How does a small antibody domain hold a surface that is greasy in one spot and charged in the next? The target is a bacterial acylphosphatase, and the chosen site combines a strand with neighbouring helices. Valines, a leucine and a tryptophan offer hydrophobic contact, while glutamates and a lysine sit among them. The strand also presents backbone groups that can hydrogen-bond. A binder therefore has to satisfy grease, charge and backbone together.

The binder is a nanobody, which reaches its target mainly through three loops, CDR1, CDR2 and CDR3. Structures and outcomes alike are computed: every verdict here sums up how a prediction model sees the interface, and none comes from a laboratory. Residues are numbered sequentially along each chain, not by an antibody scheme.

Target sequence: MDAQSTAEVRAHAFVHGRVQGVGFRNFVLQTARRLGLKGWARNRINGTVEVVAQGPKPAVEALLKALERGPALAYVTQVEVSWETPQPNEQTPFSLRATR

Starting binder sequence: QVQLVESGGGSVQAGGSLRLSCAASGSTSSIDTMGWFRQAPGKEREGVAALLKYFDYTYYANSVKGRFTVSLDNAKNTVYLQMNSLKPEDTALYYCAASTDRYRITLREGFYDYWGQGTQVTVSA

The starting binder is the first baseline. Each variant is compared with the current baseline and replaces it only if it is predicted to be better.

### Leucine 107 to aspartate

What happens when a greasy side chain in the binder's CDR3 becomes a charged one? Predicted binding is much weaker, and the baseline stays as it is. In the baseline, the backbone of Leu107 hydrogen-bonds to target Gln78. With aspartate, the model no longer settles on a reliable placement, so no new contact can be read. A likely reason is that a negative charge is a poor substitute for leucine's hydrophobic side chain here.

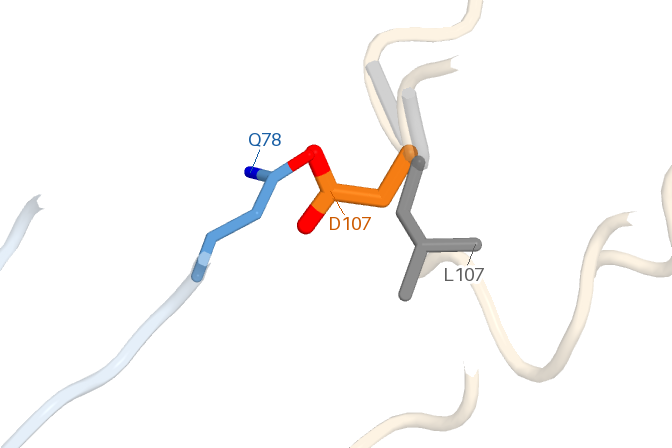
Leucine 107 to aspartate, with the old side chain in gray, the new one in orange and target Gln78 in blue. Dashes in these pictures mark polar contacts in a single prediction; the text goes by what most predictions agree on, which may be fewer bonds.

### Aspartate 32 to asparagine

Does it matter if a CDR1 residue loses its negative charge but keeps nearly the same size? Computed binding goes up, and Asn32 joins the baseline. Neither the old nor the new side chain has a steady target contact. Elsewhere in the binder, Tyr54 now packs against target Trp83 and Phe55 against target Lys57, while the hydrogen bond from Phe55's backbone to Lys57 disappears. These mixed shifts don't clearly explain the gain.

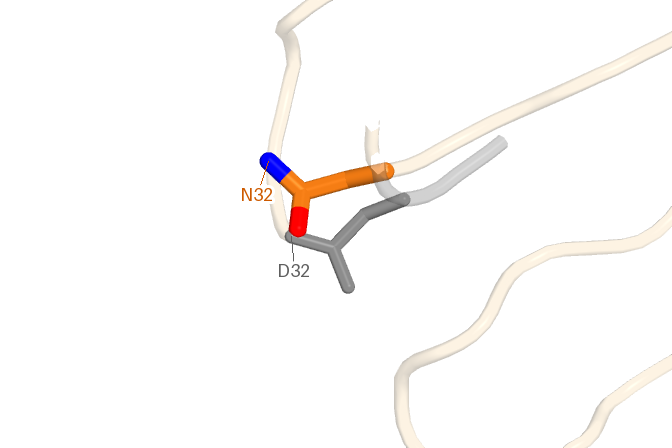
Aspartate 32 to asparagine, where no target residue lies close enough to be drawn.

### Leucine 107 to tyrosine

Could a large aromatic side chain serve at this CDR3 position? The predicted effect is strongly negative, so leucine stays in the baseline. Leu107 again starts with its backbone hydrogen bond to target Gln78, and the tyrosine version has no dependable modelled position to compare with it. Tyrosine is much bulkier than leucine and carries a polar hydroxyl, and either feature may be unwelcome here.

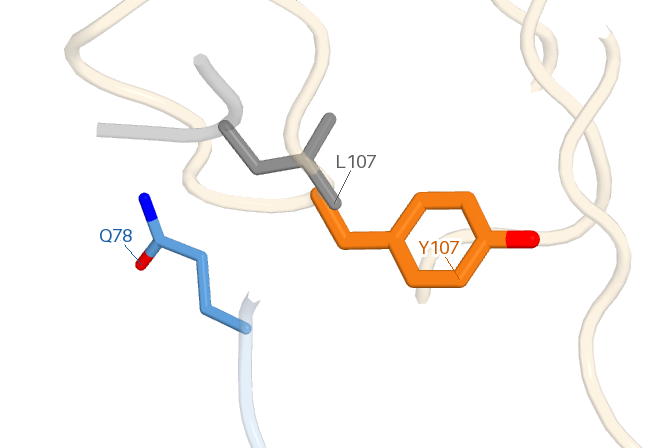
Leucine 107 to tyrosine, shown with target Gln78.

### Tyrosine 59 to asparagine

What if a CDR2 tyrosine gives way to a small polar side chain? This mutation is predicted to diminish binding greatly, and the baseline is unchanged. Tyr59 packs against target Glu68, Gln78 and Val79, and its side chain also hydrogen-bonds to the backbone of Val79. The model cannot place the asparagine variant with confidence. Asparagine can form hydrogen bonds, but it has no aromatic ring, so lost packing surface is a reasonable suspect.

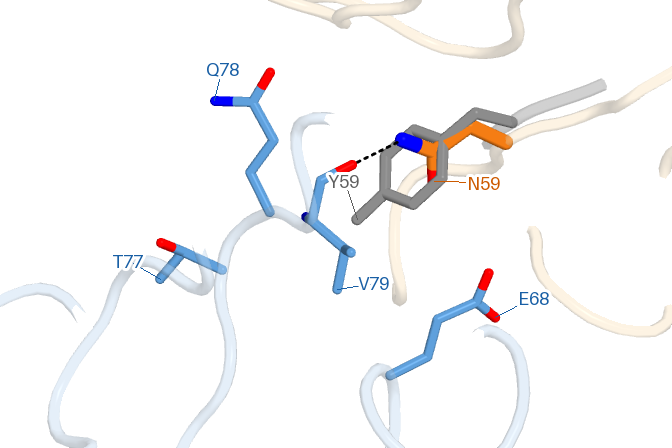
Tyrosine 59 to asparagine, near target Glu68, Thr77, Gln78 and Val79.

### Leucine 107 to asparagine

Is a polar side chain without a charge acceptable at position 107? Predicted affinity decreases sharply, and the baseline keeps its leucine. The contact at stake is the one from Leu107's backbone to target Gln78; with asparagine, the modelled pose becomes too uncertain to interpret. Asparagine is similar in size to leucine but polar, which suggests that hydrophobic character matters here.

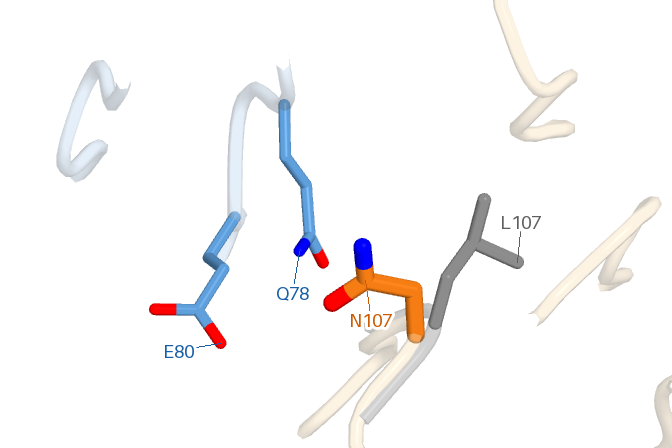
Leucine 107 to asparagine, laid onto the earlier pose beside target Gln78 and Glu80.

### Tyrosine 59 to tryptophan

Would a larger aromatic side chain do the work of Tyr59? Computed binding goes down by a wide margin, so tyrosine remains in the baseline. Tyr59 combines packing on target Glu68, Gln78 and Val79 with a side-chain hydrogen bond to Val79's backbone. No trustworthy placement emerges for tryptophan. It keeps aromaticity but is bulkier and lacks tyrosine's hydroxyl, so either difference could be responsible.

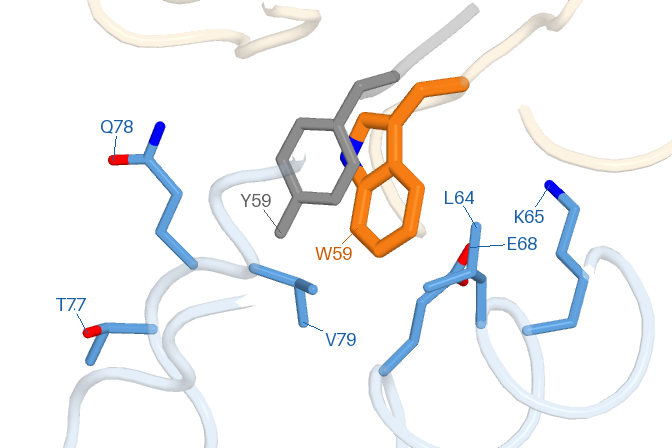
Tyrosine 59 to tryptophan, with target Leu64, Lys65, Glu68, Gln78 and Val79 among the residues drawn.

### Phenylalanine 55 to methionine

Can a flexible greasy side chain replace a rigid aromatic one in CDR2? Predicted binding is stronger, and Met55 joins Asn32 in the baseline. Phe55 packs against target Val9, Lys57 and Trp83. Met55 keeps all three contacts, and its backbone also hydrogen-bonds to Lys57. Methionine stays hydrophobic while bending more easily, which may help it fit this mixed surface.

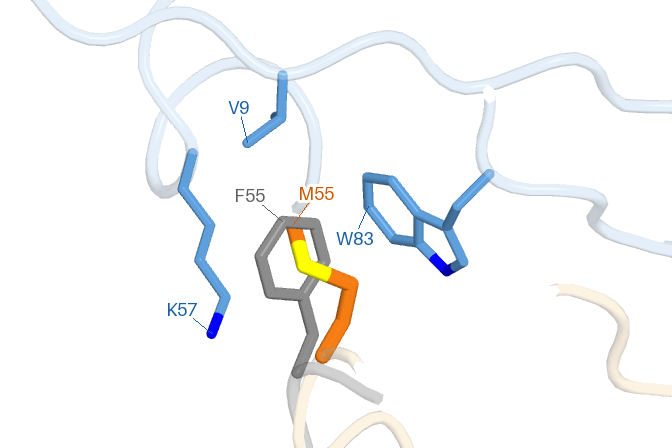
Phenylalanine 55 to methionine, against target Val9, Lys57 and Trp83.

### Tyrosine 59 to phenylalanine

What does tyrosine's hydroxyl contribute when the ring is left in place? The predicted effect is negative and large, and the baseline does not change. Phe59 still packs against target Glu68, Gln78 and Val79, but the side-chain hydrogen bond to Val79's backbone is gone. Since the hydroxyl is the only group removed, its lost hydrogen bond is the likeliest cause.

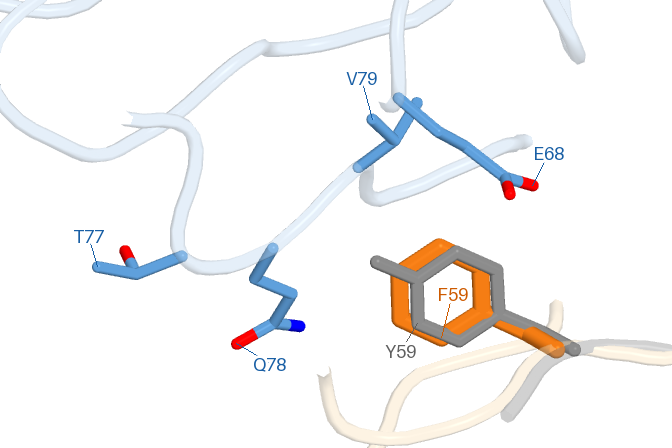
Tyrosine 59 to phenylalanine, beside target Glu68, Thr77, Gln78 and Val79.

### Tyrosine 59 to isoleucine

Could a branched, greasy side chain without a ring take this place? Predicted affinity falls steeply, and Tyr59 stays. The baseline's packing on target Glu68, Gln78 and Val79 shrinks to a marginal touch on Val79, and the hydrogen bond to that residue's backbone is lost. Isoleucine is hydrophobic, but it is smaller than tyrosine and has no hydroxyl, so it probably gives up both kinds of contact.

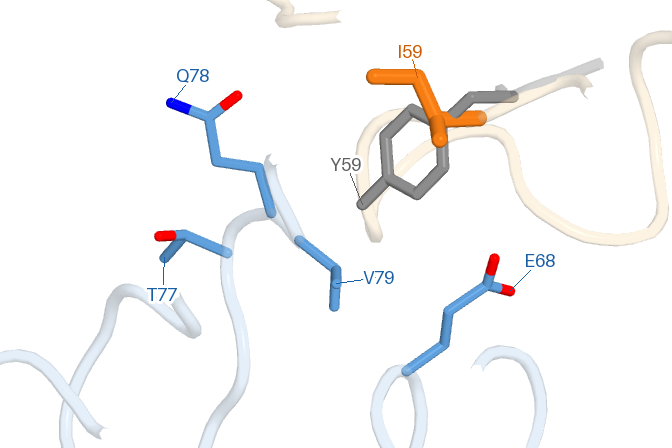
Tyrosine 59 to isoleucine, near target Glu68, Thr77, Gln78 and Val79.

### Tyrosine 103 to histidine

How much depends on the tyrosine side chain at position 103 in CDR3? Computed binding stays about level, so the variant is not adopted and Tyr103 remains. Tyr103 packs against target Trp83 and pairs with it backbone to backbone. His103 keeps the backbone hydrogen bond but loses the packing. One reading is that the backbone pairing, which does not depend on the side chain's identity, counts for more here than the ring contact.

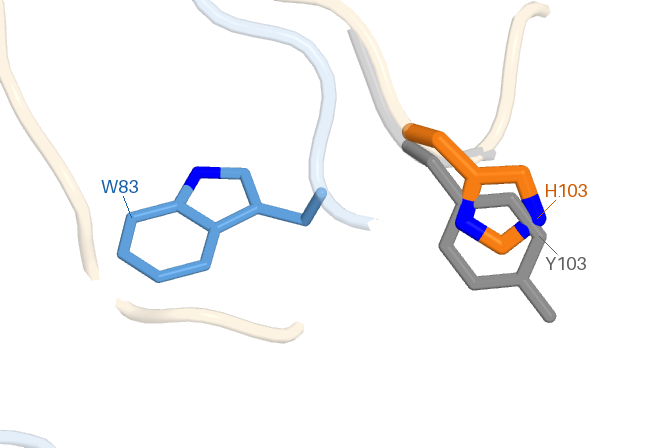
Tyrosine 103 to histidine, facing target Trp83.

### Arginine 104 to lysine

What changes when one positive side chain in CDR3 replaces another? The mutation is predicted to boost binding, so Lys104 is carried forward with Asn32 and Met55. Arg104 forms a salt bridge with target Glu80 in the previous baseline. Lys104 keeps the positive charge but gives up that bridge, leaving only slight contact with target Val81 and Ser82. The listed contacts don't account for the improvement; if anything, they point the other way.

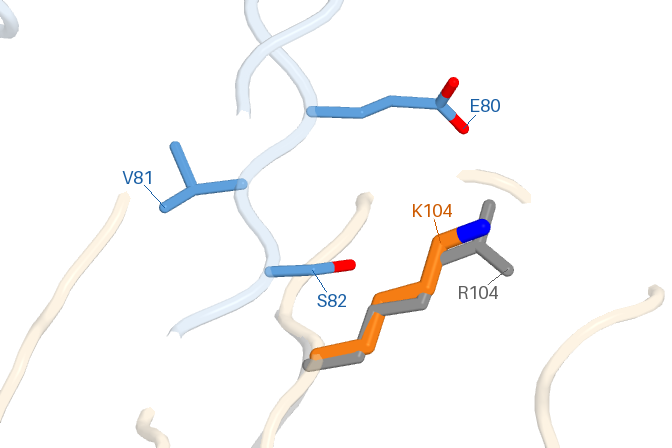
Arginine 104 to lysine, close to target Glu80, Val81 and Ser82.

### Leucine 107 to asparagine, on the updated baseline

Does asparagine fare differently now that the baseline contains Met55 and Lys104? Predicted binding is again much weaker, and leucine stays. The baseline still has the hydrogen bond from Leu107's backbone to target Gln78, while the asparagine variant again lacks a pose firm enough to read. The repeat fits the earlier inference that a polar side chain suits this position poorly.

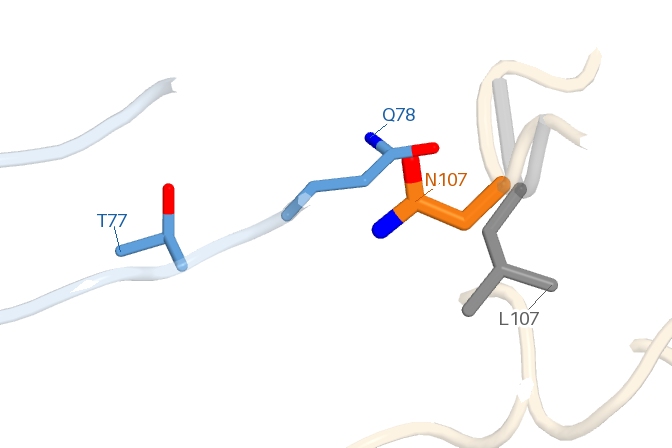
Leucine 107 to asparagine on the updated baseline, laid onto the earlier pose with target Thr77 and Gln78.

### Tyrosine 57 to glutamine

Can a flexible polar side chain stand in for a CDR2 tyrosine? The predicted effect is strongly negative, leaving the baseline as it was. Tyr57 packs against a greasy group on the target, made up of Leu64, Val81 and Trp83. Glutamine yields no confident modelled contacts. It is polar and has no ring, so it is probably a weak partner for such a hydrophobic patch.

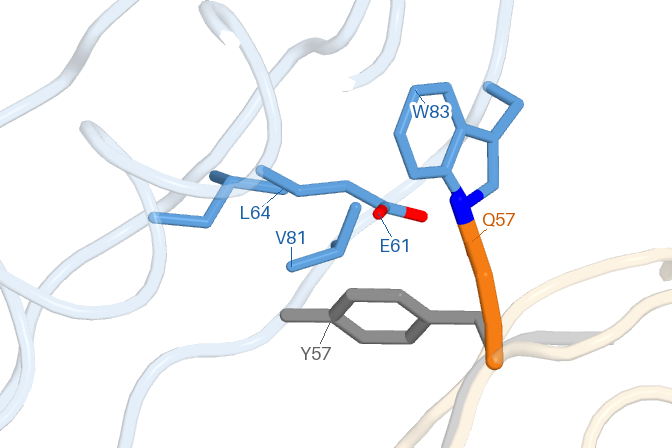
Tyrosine 57 to glutamine, laid onto the earlier pose with target Glu61, Leu64, Val81 and Trp83.

### Tyrosine 59 to phenylalanine, on the updated baseline

Is the hydroxyl of Tyr59 still important in the newer baseline? Removing it is predicted to diminish binding severely, so tyrosine is kept. Phe59 packs against target Glu68 and Val79, but it loses both the packing on Gln78 and the side-chain hydrogen bond to Val79's backbone. As before, the missing hydroxyl is the simplest explanation, since the aromatic ring remains.

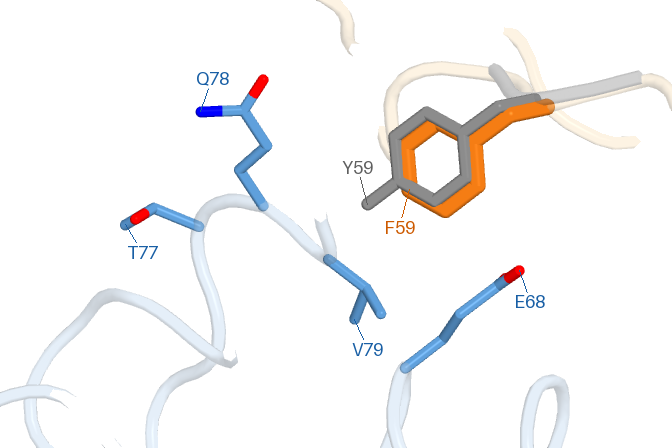
Tyrosine 59 to phenylalanine on the updated baseline, with target Glu68, Thr77, Gln78 and Val79.

### Tyrosine 57 to valine

If the patch around Tyr57 is greasy, will a small greasy side chain do? Computed binding drops heavily, and the baseline holds. Tyr57's packing on target Leu64, Val81 and Trp83 has no reliable counterpart in the valine model. Valine is hydrophobic but much smaller than tyrosine and not aromatic, so it likely covers too little of the patch.

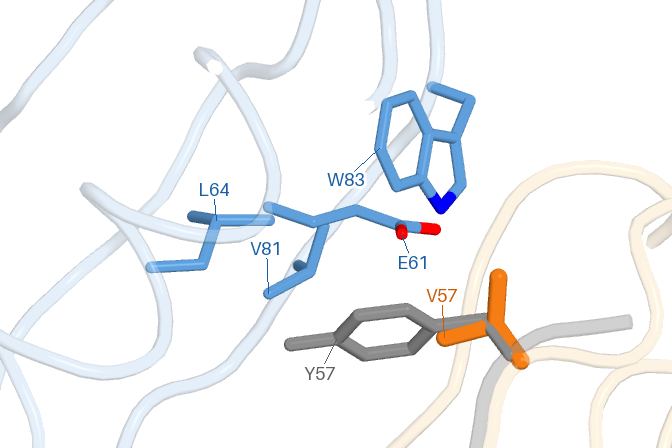
Tyrosine 57 to valine, laid onto the earlier pose with target Glu61, Leu64, Val81 and Trp83.

### Tyrosine 59 to glutamine

Might a longer polar side chain than asparagine replace Tyr59? Predicted affinity decreases by a large amount, and the mutation is not carried forward. The baseline tyrosine packs on target Glu68, Gln78 and Val79 and hydrogen-bonds through its side chain to Val79's backbone. With glutamine, the model finds no placement it can support. Glutamine is capable of hydrogen bonding, but without an aromatic ring it probably cannot match tyrosine's packing.

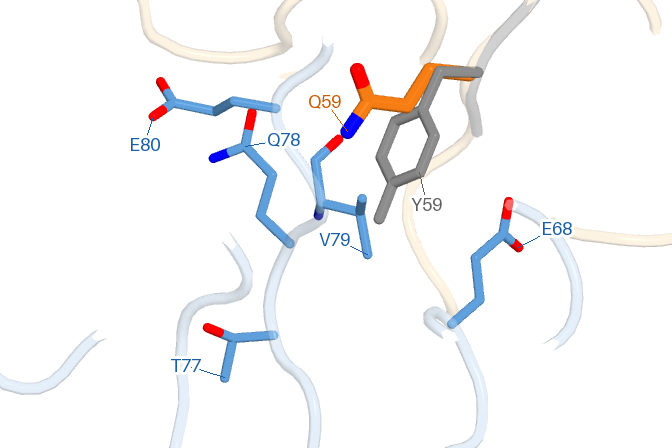
Tyrosine 59 to glutamine, laid onto the earlier pose with target Glu68, Gln78, Val79 and Glu80 among the residues drawn.

### Leucine 107 to threonine

What about a small side chain at position 107 that has both a methyl and a hydroxyl group? Predicted binding is far weaker, and Leu107 stays in the baseline. Yet Thr107 keeps the backbone hydrogen bond to target Gln78 and adds one from its side chain. Other binder residues gain contacts too: the backbones of Thr58 and Arg108 hydrogen-bond to target Lys65 and Gln78, and binder Lys65 packs against target Glu68. These gains don't explain the loss, though threonine's smaller, more polar side chain may be part of it.

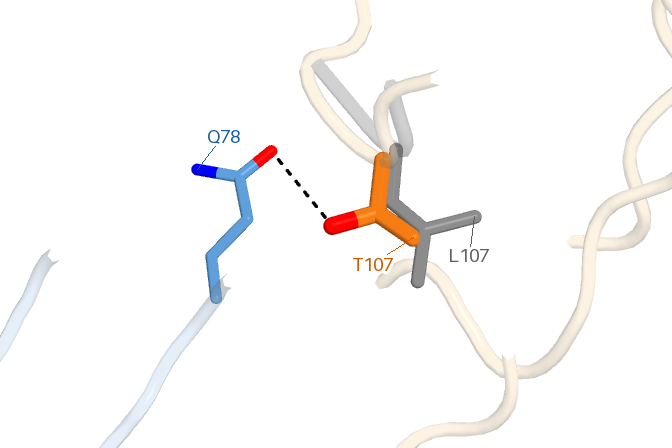
Leucine 107 to threonine, next to target Gln78.

### Leucine 52 to tryptophan

Is there room for a much larger side chain at position 52 in CDR2? The predicted effect is negative, again by a large margin, and the baseline keeps leucine. Leu52 makes only slight contact with target Trp83, and tryptophan gives no dependable pose in its place. The added bulk may disturb the neighbouring packing, although the contacts alone cannot show this.

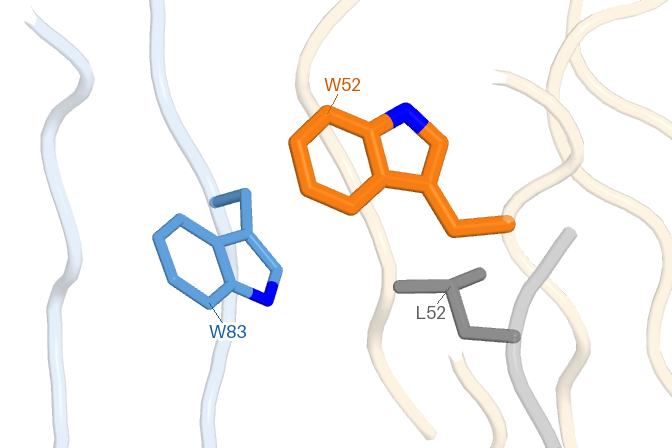
Leucine 52 to tryptophan, near target Trp83.

### Isoleucine 105 to phenylalanine

Can an aromatic ring replace a branched greasy side chain in CDR3? Computed binding goes down markedly, and Ile105 remains. Ile105 packs against target Val81 and pairs with it backbone to backbone. Neither contact can be confirmed for phenylalanine, whose modelled position is uncertain. Both side chains are hydrophobic, so the ring's greater size is the more likely problem.

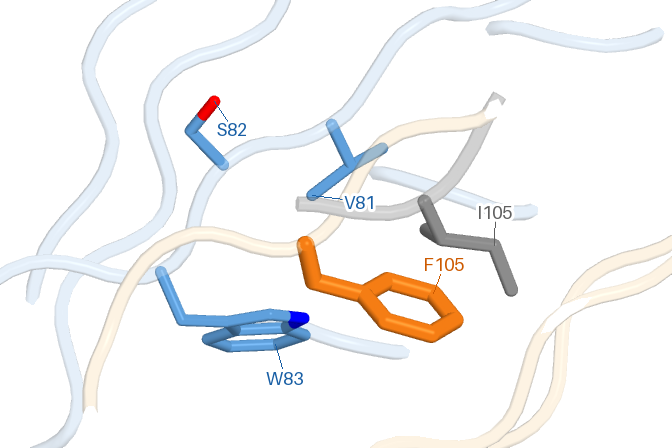
Isoleucine 105 to phenylalanine, with target Val81, Ser82 and Trp83.

### The best design and what this target wants

The best design carries three mutations: aspartate 32 to asparagine, phenylalanine 55 to methionine and arginine 104 to lysine. Its predicted binding is far stronger than the starting binder's, and its modelled interface is confident.

Final binder sequence: QVQLVESGGGSVQAGGSLRLSCAASGSTSSINTMGWFRQAPGKEREGVAALLKYMDYTYYANSVKGRFTVSLDNAKNTVYLQMNSLKPEDTALYYCAASTDRYKITLREGFYDYWGQGTQVTVSA

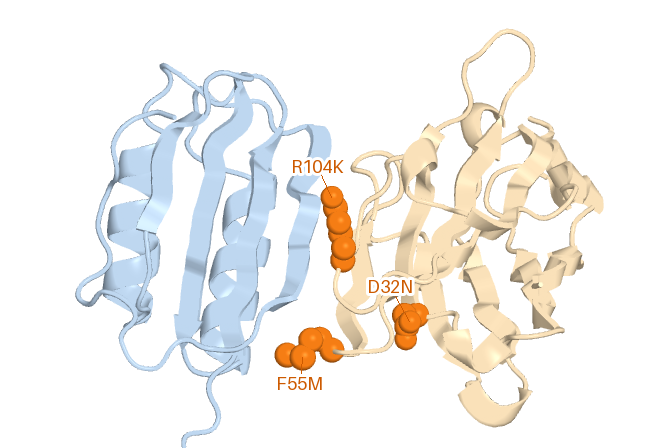
The whole final complex, with the target in pale blue, the binder in pale orange and the changed side chains as orange spheres.

The predictions favor a binder that covers the target's greasy patch and also meets its strand with well-placed hydrogen bonds. Tyr59 is the clearest case. Phenylalanine keeps the ring but loses the hydroxyl's hydrogen bond, and it fares badly on two baselines. Asparagine, glutamine, isoleucine and tryptophan do no better, so the position appears to want both tyrosine's ring and its hydroxyl.

Tyr57 faces Leu64, Val81 and Trp83 on the target, where a broad side chain seems to be needed: polar glutamine and small valine both fail. No other aromatic is tried there, so whether only tyrosine will do remains open. At position 55, a flexible hydrophobic side chain is favored, with methionine predicted to beat phenylalanine.

In CDR3, Leu107 tolerates none of the replacements tried: aspartate, asparagine, tyrosine or threonine. The threonine result warns that keeping a hydrogen bond, or even adding one, doesn't guarantee a better prediction. Ile105 should stay compact and greasy, as phenylalanine is predicted to be much worse. Tyr103 is more forgiving, since histidine keeps the backbone pairing with Trp83 and scarcely changes the prediction.

Bulk deserves caution at Leu52 as well, where tryptophan fails. The gains from Asn32 and Lys104 are worth keeping, but their contacts don't reveal a general rule. Finally, Thr106, Arg108, Asn62 and Lys65 of the binder also make polar or charged contacts in the final model. None of them is mutated here, so their importance is plausible but untested.